The target is a DUF6881 domain-containing protein from Streptomyces.

Target sequence: MEYWKVEWLHDFPSEPVIFYSEIGEDGYEVRKVQRYRNGRTLKADELHESGDIGLSEIPVGSIEDVASQPEFSAFVITRDEFEKEWQSAPWPVERK

Starting binder sequence: SSPEIIRMAEEMARAAADRVAARHPGLTDDQVEELYRFLRDEFIRLIEQNGGHAKYIATDRAIHREVRRFLRRFQ

Predicted structure:
């Protein structure tokens, strides 16, 4: 398992600005937390996704490729840092 | 579209469609192949629009939304 924090610099008012990912040995996300500009978070795993948050449908690639893009800052983080965000985040609510 | 972009999109779309199929056992083989073709075309468009990999996380979010929209049509 590897854990990433990715900061996304943009001007969209309703898109997340920080992503926390737990990444499996096969390069796919296992768990994800998204933080929005107002400080709210959502989390997702294989069984709990919504239109607003879900696991990557493809392997995430290398952190170096992500960090090479000017709108992203990307960091390897510890499991404990990821778990802190995971445990405080709510599941998504898919309602009408 | 260049042959390299098409090959990259096909590999990504096959991986994504097979992953979605594993999580949605109610999809038929024909529905999975339709999803594959839809994703291949979306990946070609996105790769060309973003220079191959730029804004990967934003692209991933767009694909996730499209997959969910696609799945609602068959469920």
């Amino acid at each position: 398992m590897e854990y990433w924090k990715v900061e996304w610099l943009h001007d969209f008012p309703s898109e997340p600005v920080i992503f926390y990912s737990e990444i499996g040995e096969d390069g796919y996300e296992v768990r994800k937390v998204q933080r929005y500009r107002n400080g709210r978070t959502l989390k997702a795993d294989e069984l709990h996704e919504s239109g607003d948050i879900g696991l990557s449908e493809i392997p995430v690639g290398s952190i170096e490729d992500v960090a090479s893009q000017p709108e992203f800052s990307a960091f390897v983080i510890t499991r404990d840092e990821f778990e802190k965000e995971w445990q405080s985040a709510p599941w998504p609510v898919e309602r009408k | 579209s260049s042959p390299e972009i098409i090959r990259m999109a096909e590999e990504m779309a096959r991986a994504a469609a097979d992953r979605v199929a594993a999580r949605h056992p109610g999809l038929t083989d024909d529905q999975v192949e339709e999803l594959y073709r839809f994703l291949r075309d979306e990946f070609i468009r996105l790769i060309e629009q973003n220079g191959g990999h730029a804004k990967y996380i934003a692209t991933d979010r767009a694909i996730h939304r499209e997959v969910r929209r696609f799945l609602r049509r068959f469920q």

All structures here are predicted, and every binding outcome is computed from them rather than measured.

## Step 1: A15F, R19M and I57H

Computed against the starting design, A15F, R19M and I57H together are strongly negative for binding. Beforehand, in helix 1, A15 grazes target Y28 and E57 while R19 rests against both. In helix 3, I57 sits against target F19 and F72. The variant cannot be placed reliably on the target, and no single edit can be blamed. The starting sequence remains the working design.

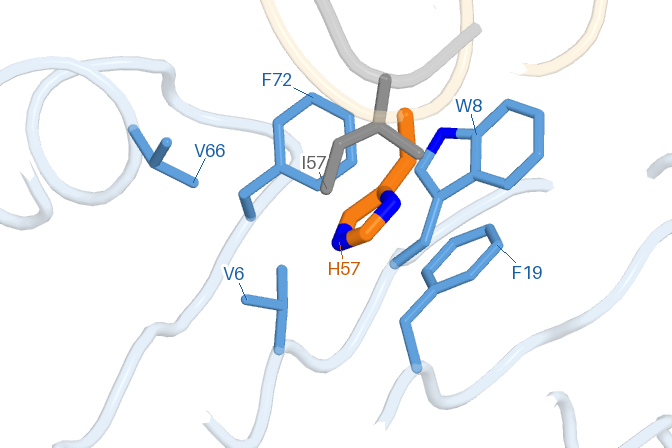
I57H near target V6, F19 and F72, with the old side chain in gray, the new one in orange and target residues in blue. Throughout, dashed lines are the polar contacts of just the one model drawn; the description keeps to bonds found in a majority of the models.

## Step 2: A58K

Relative to the working design, A58K makes the predicted interaction stronger. The helix 3 alanine touches target W8, whereas lysine lies along target E71 and F72 and forms a salt bridge with E71. That charge pair plausibly drives the gain, though neighbors also shift: binder Y56 picks up target W4 and S21, while binder R61 and R68 lose hydrogen bonds to the target backbone. A58K is carried forward.

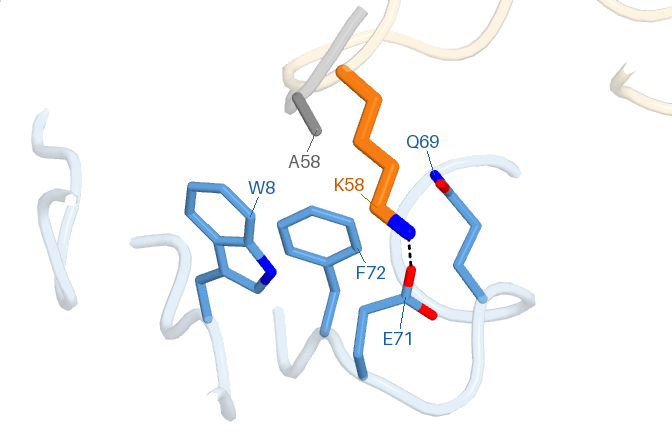
A58K with target W8, Q69, E71 and F72.

## Step 3: H64T

In the H64T variant, modelled recognition of the target is poorer. H64, in helix 3, lies against target loop residues I53 and G54 and hydrogen-bonds to the backbone of target S50. Threonine keeps only the G54 contact, probably because it is too short to span this loop. H64 stays.

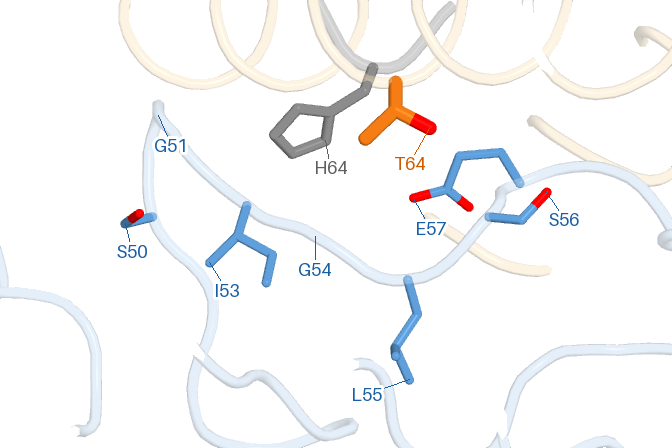
H64T beside target S50, I53 and G54.

## Step 4: R19A

R19A is computed to be strongly negative for binding. In the working design, this helix 1 arginine leans on target Y28, and with alanine the binder has no dependable predicted placement. A long side chain can cover an aromatic ring as a methyl group cannot, though that contact alone hardly explains so large a loss. R19 stays.

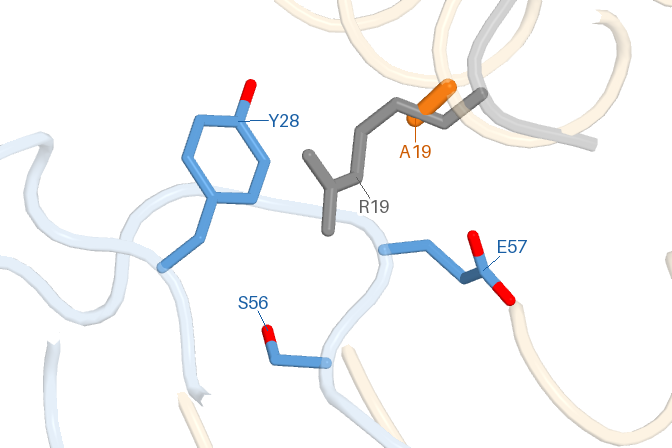
R19A with target Y28, S56 and E57.

## Step 5: D30E, Y56D and K58L

Together, D30E, Y56D and K58L weaken the predicted interaction. Position 30, in helix 2, makes no lasting target contact with either side chain. Binder loop residue Y56 touches target W4, E29, V60 and V66 and hydrogen-bonds to S21 and E29, while aspartate meets only target Q69. Leucine at 58 reaches target W8 but gives up the E71 salt bridge. Either loss could account for the result, and none of the edits is kept.

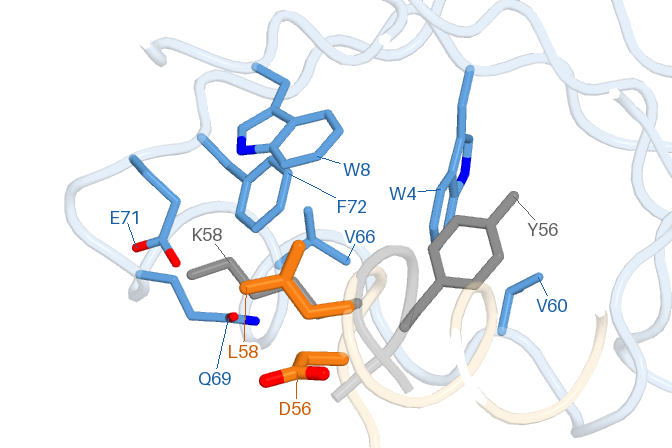
Y56D and K58L among target W4, W8, V60, Q69 and E71.

## Step 6: H64F

With H64F, predicted recognition is far poorer. Phenylalanine preserves a ring at this helix 3 position but cannot make histidine's hydrogen bond to the target S50 backbone, and no reliable complex emerges. Taken with H64T, this suggests that the target loop needs both reach and a well-placed polar group. The edit is dropped.

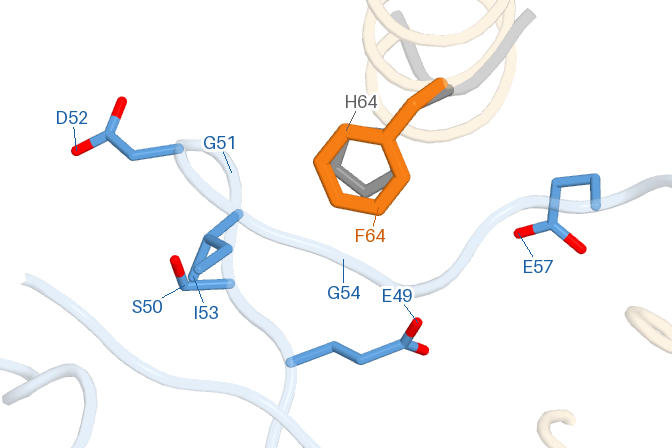
H64F beside the target loop from E49 to G54.

## Step 7: R61M

Against the working design, R61M is strongly negative for computed binding. From helix 3, R61 forms a salt bridge with target E15, hydrogen-bonds to Q34 and touches W8 and P16. Methionine settles against target W8 and F19 with neither polar link, and binder Y56 loses its hydrogen bonds to target S21 and E29. Nonpolar contact appears to be a poor substitute, even with a new salt bridge between binder R72 and target E94. R61 stays.

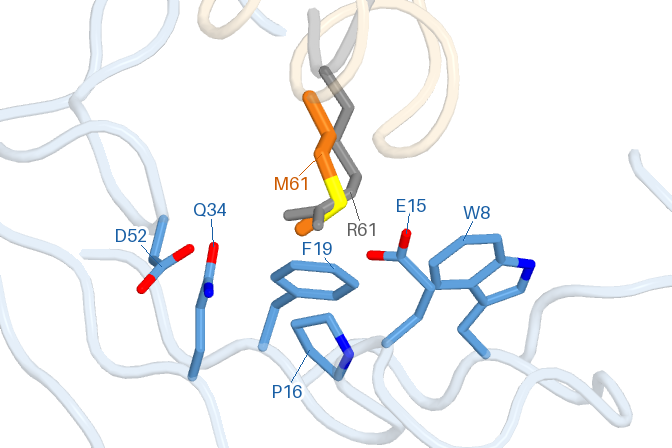
R61M with target W8, E15, P16, F19 and Q34.

## Step 8: R23H

R23H makes the modelled interaction much weaker. The helix 1 arginine touches target E46 and forms salt bridges with E49 and E57, while the histidine variant finds no convincing position on the target. Histidine is shorter and mostly uncharged, so the design at this stage may depend on arginine reaching that acidic patch. R23 stays.

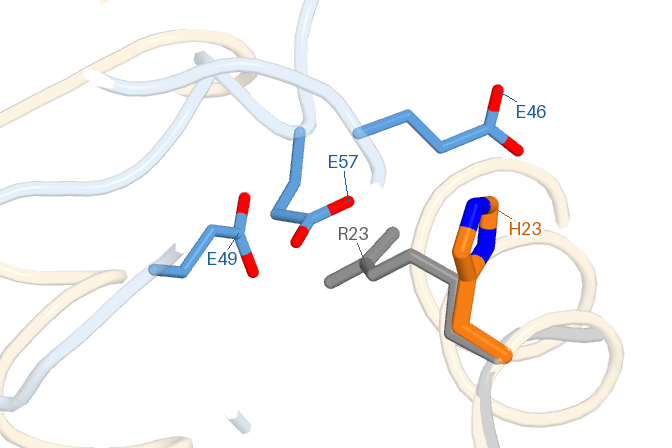
R23H, laid onto the earlier design's pose, near target E46, E49 and E57.

## Step 9: Y56Q

The Y56Q variant is predicted to recognize the target less well. Glutamine in this binder loop retains target V60 but loses tyrosine's contacts with W4 and V66 and its hydrogen bonds to S21 and E29. Binder D60 also switches its hydrogen bond from target S56 to the E57 backbone. Glutamine seems to offer too little in exchange for the ring and hydroxyl, and the edit is dropped.

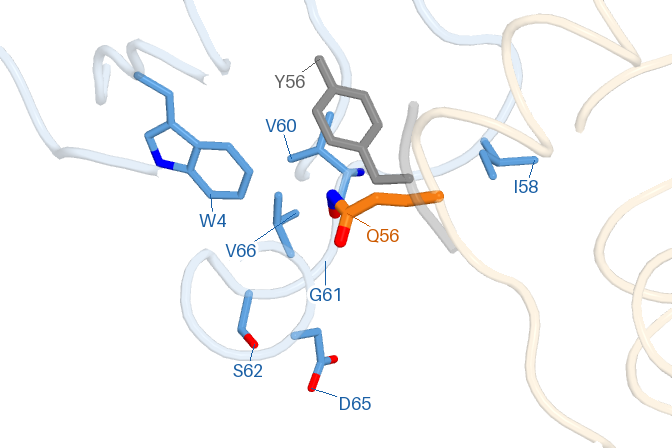
Y56Q with target W4, V60 and V66.

## Step 10: I57P

Computed against the working design, I57P is strongly positive for binding. Isoleucine touches target V6, F19 and F72, and proline keeps the two phenylalanines. Elsewhere, binder R19 gains a salt bridge to target D26 and binder K55 a hydrogen bond to target S68, while binder R23 lets go of target E46 and E49.

The local contacts do not explain so large a gain. Position 57 begins helix 3, where proline is well suited, so it may steady the backbone in a useful shape. I57P joins the working design.

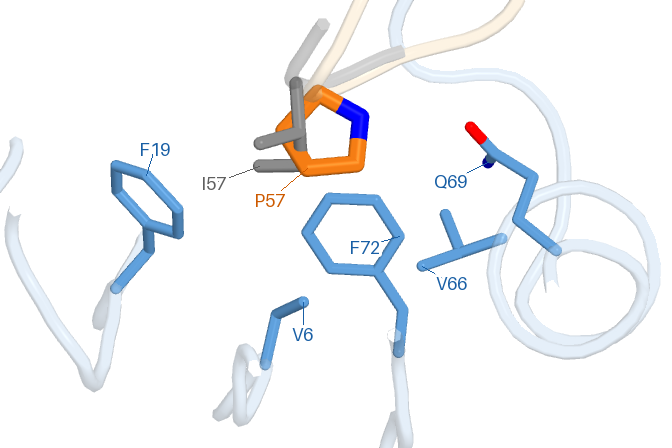
I57P against target V6, F19 and F72.

## Step 11: M12L, A15I and Y56N

M12L, A15I and Y56N together strengthen the predicted interaction. In helix 1, leucine keeps methionine's contact with target I58, and I15 now reaches the same residue, where alanine only brushed target Y28. Binder A16, R19 and V20 gain contact with target E57. In the loop, asparagine trades tyrosine's links to target S21, E29, S56 and V60 for contact with F72, and bonds to Q69 through its side chain instead of its backbone.

Closer helix 1 packing and the rearranged loop could each contribute, but their effects cannot be separated. All three edits are carried forward.

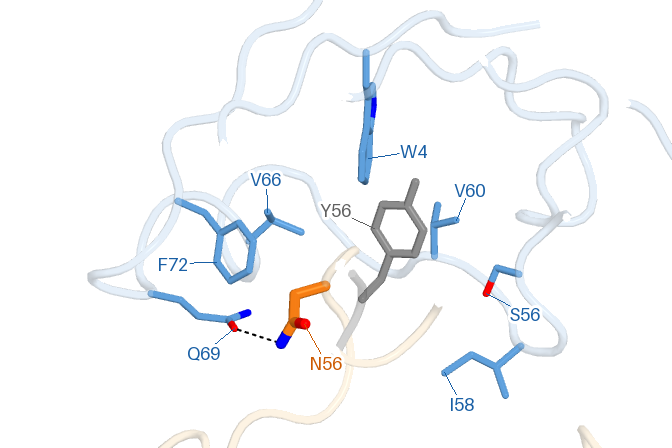
Y56N with target S56, V60, Q69 and F72.

## Step 12: R72I

In the R72I variant, predicted recognition is essentially intact. Neither arginine nor isoleucine at this helix 3 position holds a consistent contact with the target, which likely explains why removing the charge matters so little. The working design keeps R72.

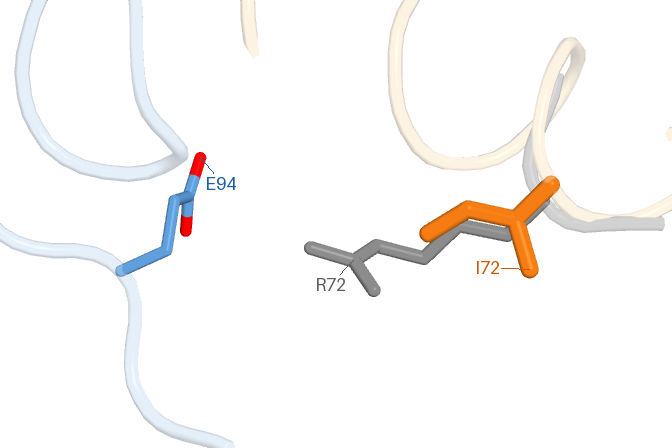
R72I with target E94.

## Step 13: R61Q

R61Q is about flat for computed binding. Arginine pairs with target E15, touches P16 and F19, and hydrogen-bonds to Q34 and the D52 backbone. Glutamine keeps P16 and hydrogen-bonds to E15, while binder K58 gains contact with target F72. Set beside R61M, which was tried on an earlier design, this suggests that a polar link to E15 matters more than a full charge. The edit is not adopted.

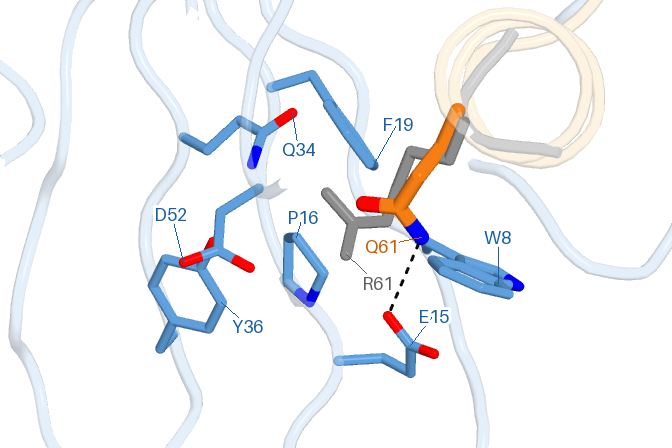
R61Q with target E15, P16, F19, Q34 and D52.

## Step 14: R72A

R72A leaves the modelled interaction neither clearly stronger nor weaker. Alanine, like arginine, has no stable partner on the target, so side-chain length appears dispensable this far along helix 3. The working design is unchanged.

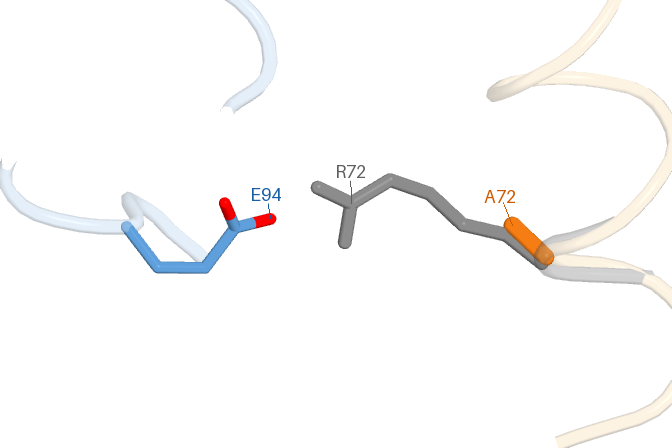
R72A with target E94.

## Step 15: R23Y

With R23Y, recognition is predicted to hold at about the same level. Arginine's salt bridge to target E57 gives way to tyrosine resting on target E46. The contrast with R23H may reflect tyrosine's larger surface, or a working design that now relies less on position 23, having already lost the bridge to target E49. R23 is retained.

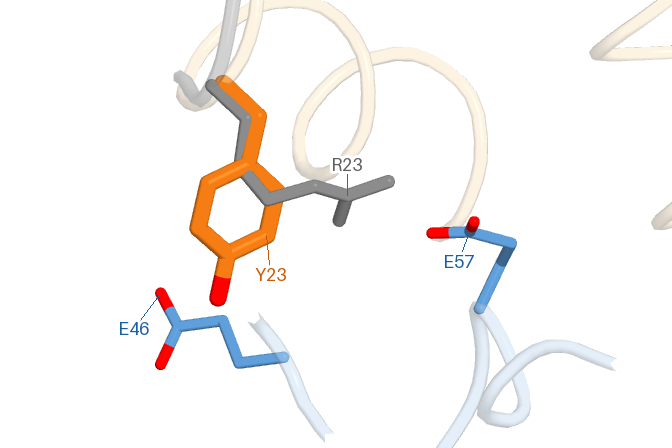
R23Y with target E46 and E57.

## Step 16: R72K

Compared with the working design, R72K is roughly neutral for computed binding. Lysine preserves the positive charge and likewise stays free of persistent target contacts, consistent with a position outside the interface. The edit is not kept.

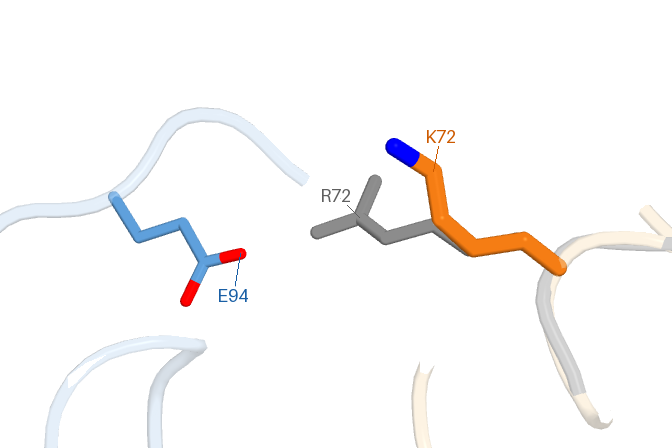
R72K with target E94.

## Step 17: P57E

P57E makes little difference to the predicted strength of the interaction. In the working design, proline touches target V6, F19 and F72. Glutamate keeps F19 and forms a salt bridge with target K32, but sits near the like charge of target E29. These changes may offset one another. Glutamate also suits the first turn of a helix, which could help explain why it matches proline. P57 stays.

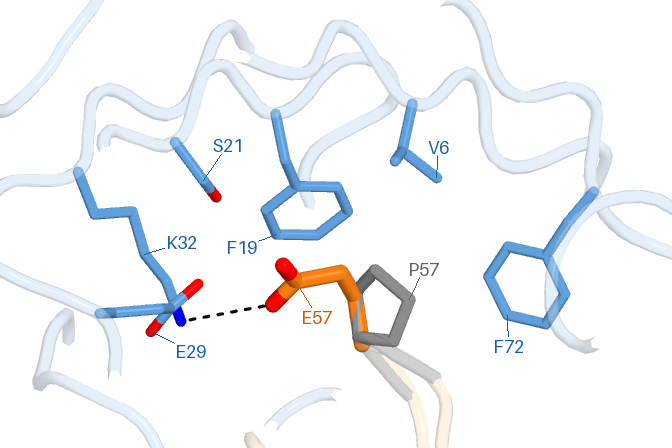
P57E with target V6, F19, E29, K32 and F72.

## Step 18: P57M, K58I and H64Q

In the variant combining P57M, K58I and H64Q, modelled recognition is far poorer. All three lie in helix 3. Methionine touches the same target residues as proline but lacks its backbone constraint. Isoleucine contacts target W8 and F72 without lysine's salt bridge to E71. Glutamine moves the hydrogen bond from the backbone of target S50 to that of G54, and swaps contact with I53 for L55. Any of these could contribute, and all three are dropped.

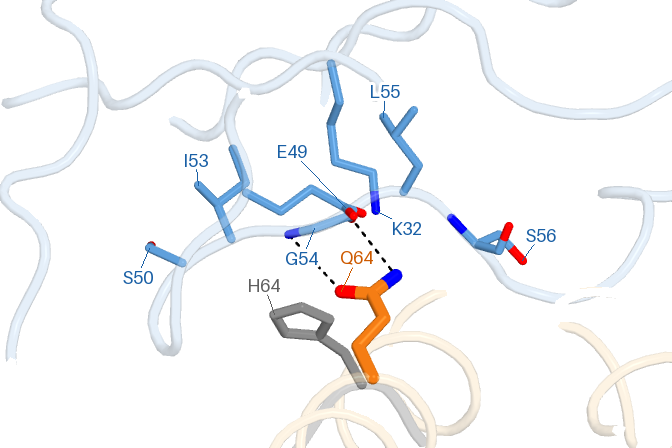
H64Q beside target S50, I53, G54 and L55.

## Step 19: A16I, H53Y and R68L

Computed together, A16I, H53Y and R68L are strongly negative for binding. In helix 1, isoleucine adds target I58 to alanine's contact with E57, but binder L12 and F43 lose I58 and binder V20 loses E57, which suggests crowding. Binder loop residue H53 hydrogen-bonds to target D65 and touches Q69, whereas tyrosine only skims target I58. In helix 3, leucine scarcely reaches target S50 and G51, where arginine rested. The loss cannot be assigned to one edit, and none is kept.

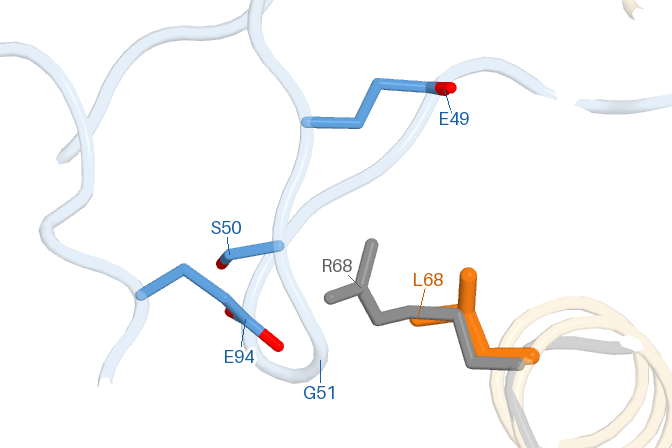
R68L with target E49, S50 and G51.

## The final design

The best design overall is the working design from step 11, carrying M12L, A15I, Y56N, I57P and A58K. Its complex is modelled with confidence, and its predicted binding is far better than that of the start.

Final binder sequence: SSPEIIRMAEELARIAADRVAARHPGLTDDQVEELYRFLRDEFIRLIEQNGGHAKNPKTDRAIHREVRRFLRRFQ

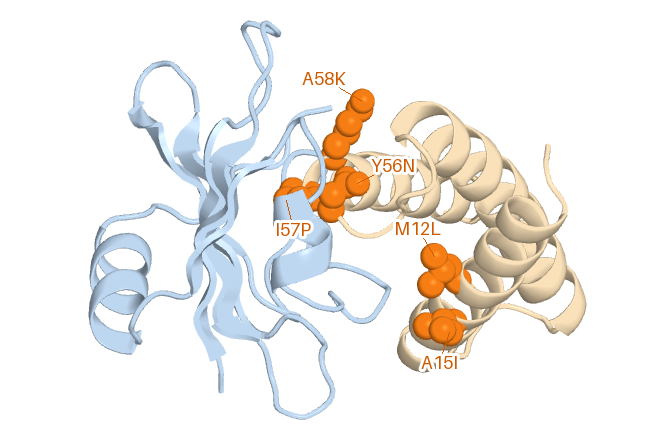
The whole final complex, with the target in pale blue, the binder in pale orange and side chains that differ from the start as orange spheres.

## What this target wants from a binder

The predictions favor an interface carried by helix 3 and the loop before it, with helix 1 in support. At binder position 57, against target F19, they favor a residue suited to starting a helix: proline is far ahead of isoleucine, and glutamate roughly matches proline. They favor lysine at 58 to pair with target E71, arginine or glutamine at 61 for a polar link to target E15, and histidine at 64 to reach the target S50 backbone. At 56, tyrosine does better than glutamine, while asparagine is supported only as part of a combined change.

In helix 1, the favored design sets aliphatic side chains at 12 and 15 against target I58, alongside F43 from helix 2. It keeps alanine at 16 and lays R19 on target Y28 and E57. Position 23 accepts arginine or, in the final design, tyrosine. Position 72 is indifferent to every replacement tried.

The predictions argue against alanine at 19, histidine at 23, methionine at 61, and threonine or phenylalanine at 64. Extra bulk at 16, tyrosine at 53, aspartate at 56 and large nonpolar residues at 58 or 68 also call for caution, though each was tried only alongside other edits.